# Reading substitutions at a nanobody interface

The target is a peptidyl-prolyl cis-trans isomerase from Pseudomonadota.

Target sequence: MTSTLPRVQPGSFLTLHYRLGGPAGDIINTFDGKPATLSLGTGELSPAVEACLMDMEEGARATFELPAGAAFGERNPDMQQWLARKVLTQMGDPLETYNVGDVVQFPTPDGQGQFAGVVLQLRGEGAERAVLFDFNHPLAGQPVTFEVQLIGVL

Starting nanobody, numbered sequentially along the chain: EVQLVESGGGLVKPGGSLRLSCAASGFISSLGPMFWFRQAPGKEREFVSAIITVDVTSYADSVKGRFTISRDNAKNSLYLQMNSLRAEDTAVYYCVTRDSYGLLKGDYWGQGTLVTVSS

Predicted starting complex, target first:
């Protein structure tokens, strides 16, 4: 065997550039900035994404096309939740105006991180205002493009 | 990997109470919103309750005032206190969450716990 470069295996720790997107464009793209890090085999990745990375050689570049639902499952309409204005004021800028399509960051229930919700609908006015947020993965139910430049494998 | 395991289901008479638990285990960086869903035989799965963010909860109209969702972050556990149970609450109850950090991650579902409300 002539290759000595590390290859992605279960448990590998990776440094990489990547972009992740769907028909509407990328939802994240690191190529213009700092590379990311991630670990395999910890539940950190969807199984389909992990399968794309498995056995890639350090330094390799690849693009993966995943069919709808393969990476992040189907969209679950029950993960859309109405939040009342008083709740939204508690969590953010009380002057903030929400528009359909806006991506809003929320603190996690344990307060240790953040996650996004997408504004789908607005209901009511003034004190009766409520906003429907979609808490599904942004690419749930969609075909996915996953492009990777693998920098380091440990 | 993250695993969710529901418990606390069983047979109870109408008007009774049960407390469901959902334990999260495995590698967890920070869990996103946490949900309870239920599915009665021959029916579609429906939303029951959620913790969206710190101390912000949501309930289906059919359970408001009877069910209370809560979370114990130290134990990575989610609870559903169900009071004044009715026959229509009979279902398999599921907990669901998603990791908040990685857009490369999918949803985690538990296997379900059966609640039967029968006289």
């Amino acid at each position: 065997m002539t290759s000595t470069l590390p290859r992605v295996q279960p448990g590998s720790f990776l440094t990489l550039h990547y972009r992740l997107g769907g028909p509407a464009g990328d939802i994240i793209n690191t190529f213009d900035g700092k590379p990311a890090t991630l670990s395999l085999g910890t539940g950190e990745l969807s199984p389909a994404v992990e399968a794309c990375l498995m056995d890639m050689e350090e330094g390799a570049r690849a693009t993966f096309e995943l069919p709808a639902g393969a990476a992040f499952g189907e969209r679950n309409p029950d993960m859309q939740q109405w939040l009342a204005r008083k709740v939204l004021t508690q969590m953010g800028d009380p002057l903030e105006t929400y528009n359909v399509g806006d991506v809003v960051q929320f603190p996690t229930p344990d307060g240790q991180g953040q996650f996004a919700g997408v504004v789908l609908q607005l209901r009511g006015e003034g004190a009766e205002r409520a906003v429907l947020f979609d808490f599904n993965h942004p690419l749930a139910g969609q075909p996915v493009t996953f492009e990777v430049q693998l920098i380091g494998v440990l | 990997e993250v695993q969710l395991v529901e418990s606390g289901g069983g047979l109870v008479k109408p008007g009774g109470s049960l407390r469901l638990s959902c334990a999260a285990s495995g590698f967890i960086s920070s869990l996103g919103p946490m949900f309870w869903f239920r599915q009665a035989p021959g029916k579609e799965r429906e939303f029951v309750s959620a913790i969206i963010t710190v101390d912000v909860t949501s309930y289906a109209d059919s359970v408001k005032g009877r069910f209370t969702i809560s979370r114990d972050n130290a134990k990575n556990s989610l609870y559903l206190q169900m009071n004044s149970l009715r026959a229509e609450d009979t279902a398999v109850y599921y907990c669901v969450t998603r990791d908040s950090y990685g857009l490369l991650k999918g949803d985690y579902w538990g296997q379900g716990t059966l609640v039967t409300v029968s006289s």

Every structure and binding effect described here is computed rather than measured.

## 1. Position 53

Binder T53, in CDR2, rests against target P107 and hydrogen-bonds to its backbone. Does T to N at position 53 raise affinity, lower it or leave it alone?

It is predicted to lower it, so the starting design remains the parent sequence. No reliable pose emerges, but the more polar amide may be a poor neighbor for the target's proline ring.

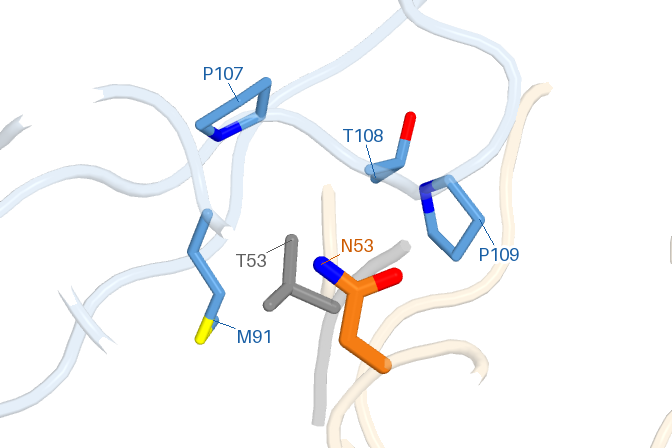
T to N at position 53 near target M91, P107 and P109, with the old side chain gray, the new one orange and the target's residues blue. Dashes in these pictures mark polar contacts in a single prediction; the discussion ignores those that don't recur across predictions.

## 2. Positions 33 and 107

Binder P33 touches target F115, and binder D107 touches target M79. Could P to K at position 33, with D to V at position 107, weaken the interaction?

Yes, the predicted weakening is large. The mutant cannot be placed confidently. Burying a charge beside an aromatic ring may be costly, though either substitution could be responsible.

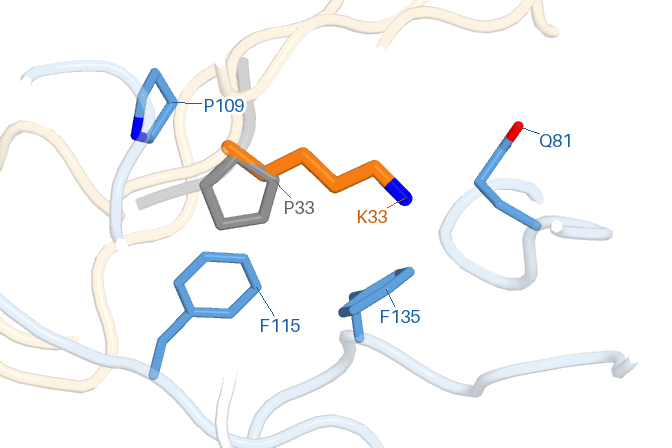
P to K at position 33, laid onto the parent's pose, near target Q81, F115 and F135.

## 3. Position 52

Binder I52 sits against target Q81 and F135. Is binding preserved with I to Y at position 52?

No, it is predicted to fall. Without a trustworthy pose, we can only suspect that tyrosine's ring and hydroxyl fit poorly where a compact hydrocarbon sat.

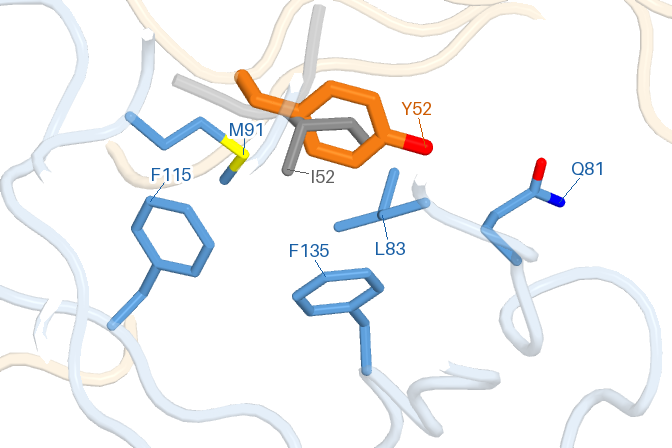
I to Y at position 52 among target Q81, L83, F115 and F135.

## 4. Position 58

Binder S58, in CDR2, hydrogen-bonds to target Q81. How should we classify S to N at position 58?

It is predicted to enhance affinity, and this mutant becomes the parent sequence. N58 keeps the bond to Q81 and adds one to the backbone of target W82. The longer amide probably reaches a partner that serine cannot.

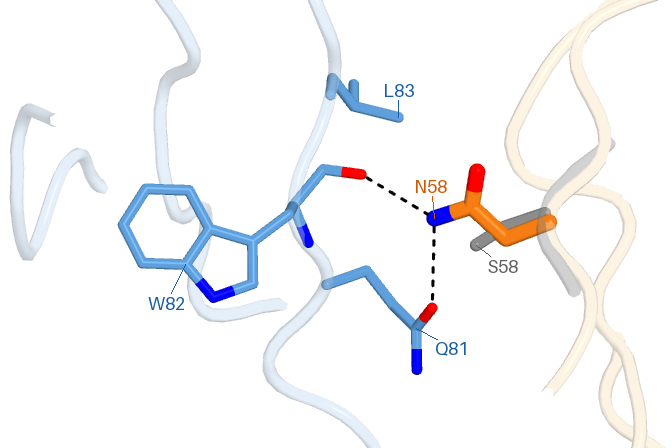
S to N at position 58 beside target Q81, W82 and L83.

## 5. Positions 33 and 53

Binder P33 now touches target F115 and F135, while binder T53 meets target M91, F106 and P107. Could P to L at position 33, with T to L at position 53, weaken binding?

Unlikely: modelled binding stays similar, and neither substitution is kept. L33 retains proline's partners, while L53 lies against target F106 and F115 and gives up the bond to P107. Nonpolar packing may compensate for that bond.

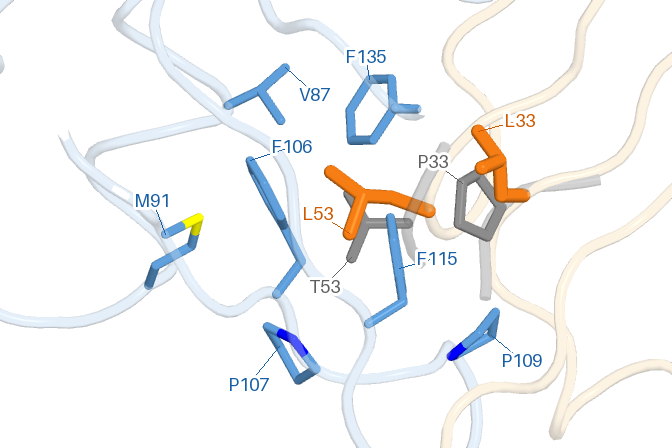
P to L at position 33 and T to L at position 53 near target F106, P107, F115 and F135.

## 6. Positions 28 and 105

Binder I28 has no lasting target contact, and binder K105 leans on target E44. Does binding survive I to T at position 28 with K to R at position 105?

It is predicted to improve, and both substitutions enter the parent sequence. T28 hydrogen-bonds to E44 through its side chain and backbone, R105 still touches E44, and binder V2 gains a backbone bond with target T42. Hydrogen-bond donors plausibly suit the glutamate, but neither substitution can be credited alone.

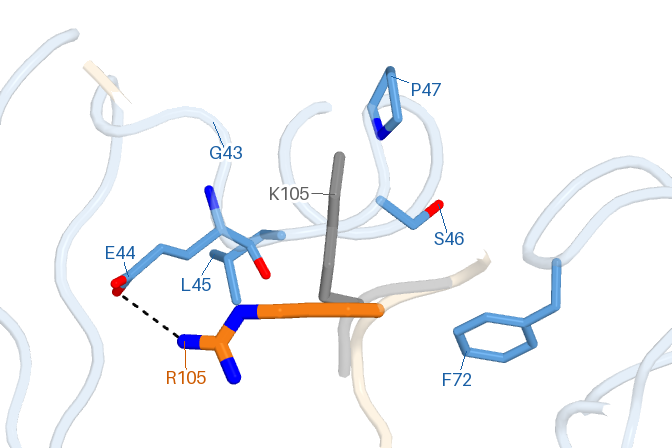
K to R at position 105 near target G43, E44 and L45.

## 7. Position 32

Binder G32, in CDR1, only grazes target T108, P109 and F115. Is G to V at position 32 enhancing, reducing or neutral for affinity?

It is sharply reducing in the prediction, and no dependable pose results. Glycine may be needed because space is tight, or because the loop takes a shape that branched valine resists.

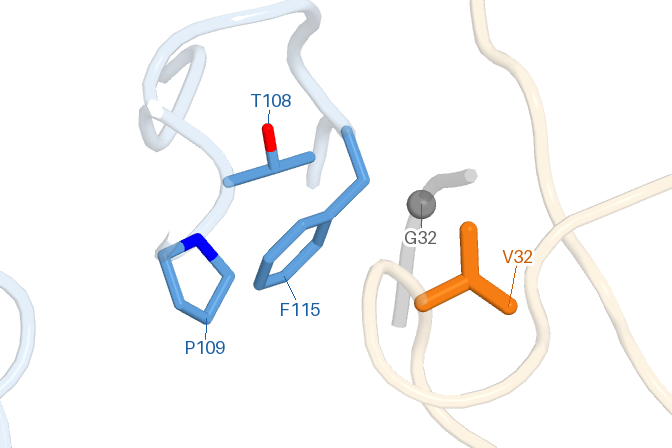
G to V at position 32 beside target T108, P109 and F115.

## 8. Position 106

Binder G106, in CDR3, just brushes target F72. Might G to W at position 106 loosen the complex?

Probably not: computed binding is about the same, and the parent sequence keeps glycine. W106 settles against target S46 and P47. There seems to be room for the ring, although contacts lost elsewhere, including binder L103 with target I27, may offset any gain.

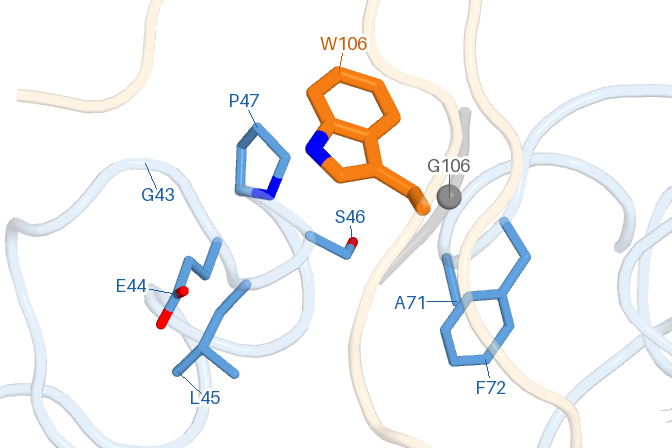
G to W at position 106 near target S46, P47 and F72.

## 9. Position 31

Binder L31 makes only glancing contact with target T108 and P109. Is binding maintained with L to I at position 31?

Yes, it is predicted to be essentially preserved, and the parent sequence stands. Isoleucine is just as peripheral, which may explain the tolerance, even though binder S30 loses its hydrogen bond to target D110.

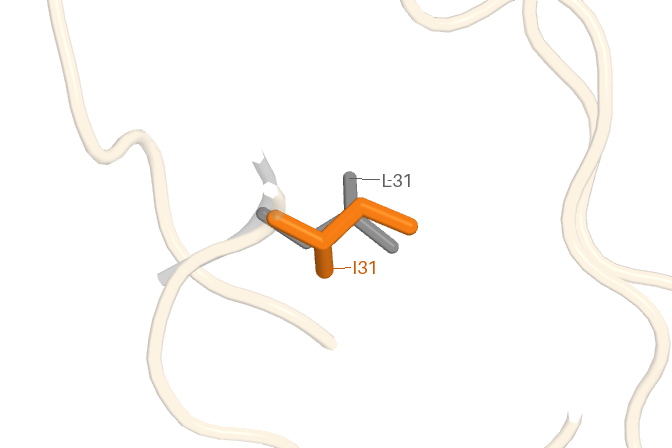
L to I at position 31, with no target residue near enough to draw.

## 10. Position 56

Binder V56 touches V87 in a target helix. Does V to W at position 56 help affinity, hurt it or do neither?

It is predicted to hurt, so valine stays. Yet W56 spreads over target Q81, W82, L83, V87, F106, F133 and F135, and bonds to the W82 backbone. Meanwhile, binder framework residues V2, F37 and F47 lose interactions with target T42, M79 and D78, respectively. Accommodating the ring may shift the nanobody at a cost the new packing does not repay.

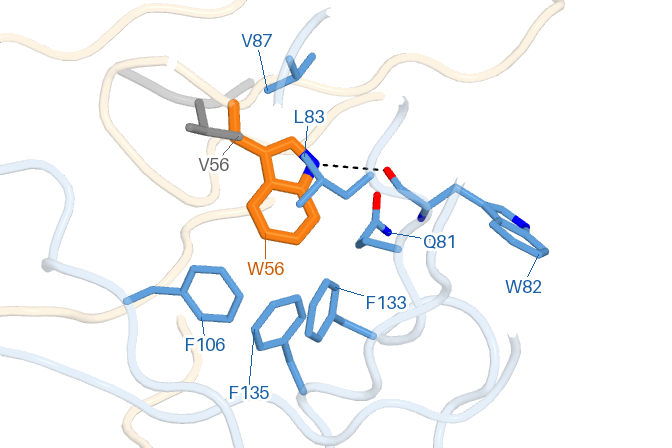
V to W at position 56 among target W82, L83, V87, F106 and F135.

## 11. Positions 28 and 53

Binder T28 hydrogen-bonds to target E44, while binder T53 touches target M91 and F106 and bonds to the P107 backbone. Could T to K at position 28, with T to W at position 53, weaken the interaction?

That is unlikely, as predicted binding holds level, and neither is carried forward. K28 forms a salt bridge with E44. W53 keeps threonine's partners and also reaches target L83, V87, P109 and F115. Binder F35 and F47 lose interactions with target Q81 and D78, respectively, so gains and losses may cancel.

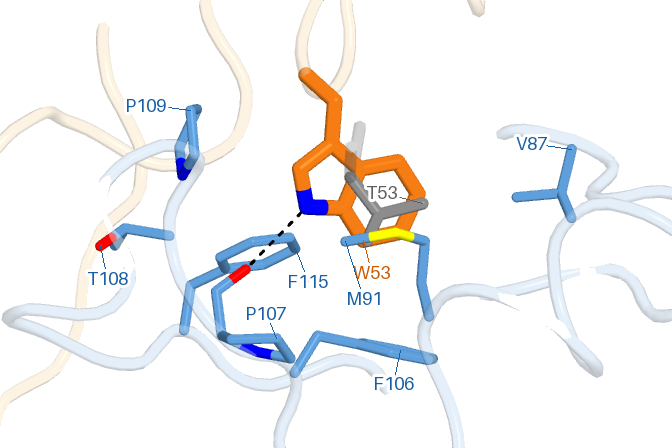
T to W at position 53 among target V87, M91, F106, P109 and F115.

## 12. Position 100

Binder S100 lies at the edge of contact with target T108, Q114 and F115. Does binding hold up with S to P at position 100?

Yes, it is expected to stay much the same, and serine remains. P100 fits against T108 and F115, while binder T28 loses its backbone bond to target E44. The loop apparently accepts a rigid residue without profiting from it.

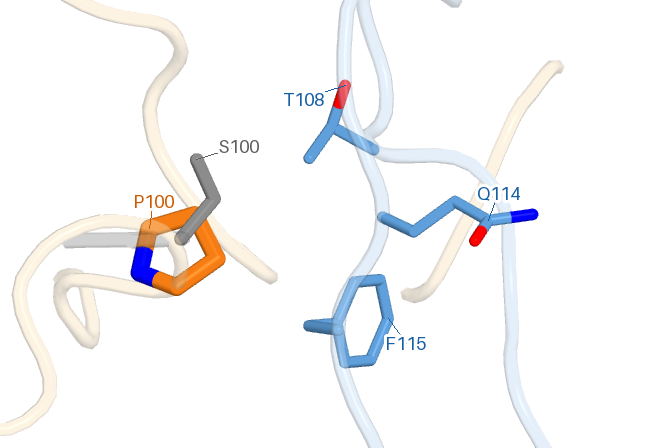
S to P at position 100 beside target T108, Q114 and F115.

## 13. Position 101

In the parent sequence, binder Y101 has no persistent target partner. Where does Y to S at position 101 fall: enhancing, reducing or neutral?

It is predicted to enhance affinity, and it joins the parent sequence. S101 has no steady partner either, so its own contacts do not explain the gain. Nearby, binder R105 gains a bond to the backbone of target G43 and touches target L45, although some other contacts disappear. Removing the ring may let CDR3 settle differently.

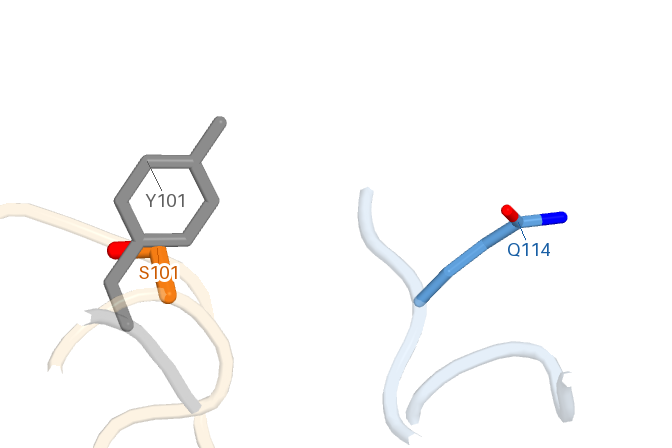
Y to S at position 101 near target Q114.

## 14. Position 58

Binder N58 hydrogen-bonds to target Q81 and the W82 backbone. Could N to M at position 58 weaken binding?

Yes, the predicted loss is large, and asparagine stays. M58 touches target L83 but makes neither bond. Taken with serine, this suggests that the position rewards hydrogen bonding to the target strand over nonpolar packing.

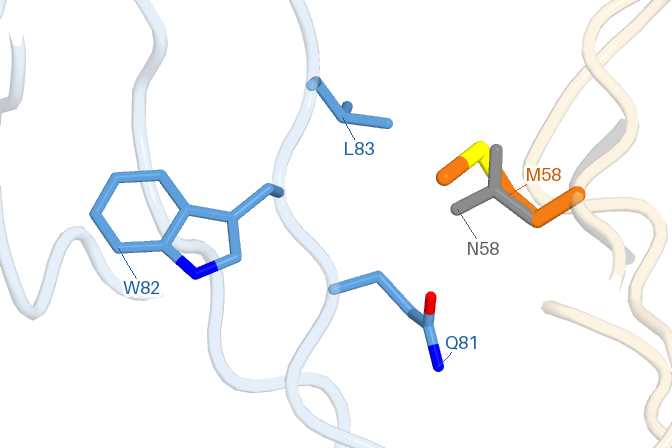
N to M at position 58 beside target Q81, W82 and L83.

## 15. Position 30

Binder S30 touches target T108 and hydrogen-bonds to target D110. Is binding preserved with S to T at position 30?

No, modelled binding is reduced, so serine is retained. T30 bonds to T108 instead and touches target Q112. The added methyl group may steer the hydroxyl away from D110, though the position 31 mutant loses that bond without a clear penalty, so this explanation is incomplete.

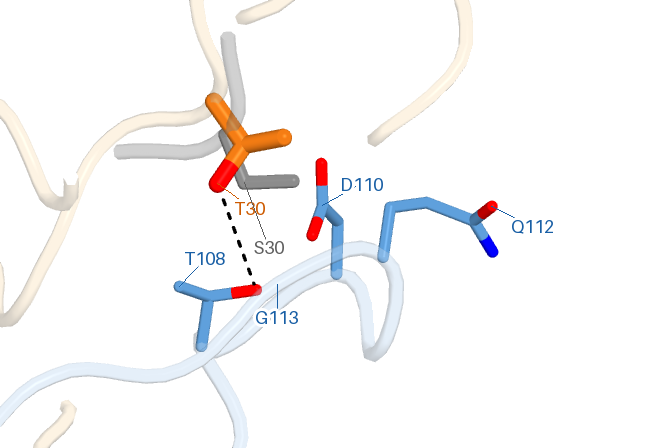
S to T at position 30 near target T108, D110 and Q112.

## What the target wants

The best design carries T28, N58, S101 and R105. It is predicted to bind far better than the start, with moderate confidence in the modelled interface.

Final sequence: EVQLVESGGGLVKPGGSLRLSCAASGFTSSLGPMFWFRQAPGKEREFVSAIITVDVTNYADSVKGRFTISRDNAKNSLYLQMNSLRAEDTAVYYCVTRDSSGLLRGDYWGQGTLVTVSS

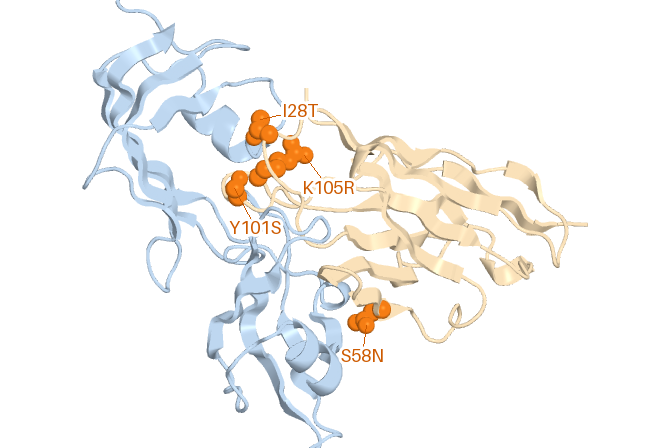
The whole final complex, with the target pale blue, the binder pale orange and side chains that differ from the start as orange spheres.

The predictions favor a broad nonpolar contact surface. Binder P33 and I52 meet target F135, framework aromatics F35, F37 and F47 cover the target around D78, M79 and Q81, and binder L103 and L104 lie against target I27, I28, Y18 and L38. Polar anchors accompany this packing: binder R71 pairs with target D110, and binder R98 bonds to the F135 backbone. Of these binder positions, only 33 and 52 are varied here.

Elsewhere on the binder, the predictions favor an amide at 58 for target Q81 and W82, glycine at 32, and small serines at 30 and 101. T28 and R105 are favored as a pair, though only R105 keeps steady contact with target E44 in the final model. Position 53 accepts threonine or, in the combinations tried, larger nonpolar side chains.

They disfavor tyrosine at 52, tryptophan at 56, asparagine at 53, methionine at 58, branching at 30 or 32, and K33 combined with V107. Extra contact from a bulky side chain is not enough to improve predicted binding to this target.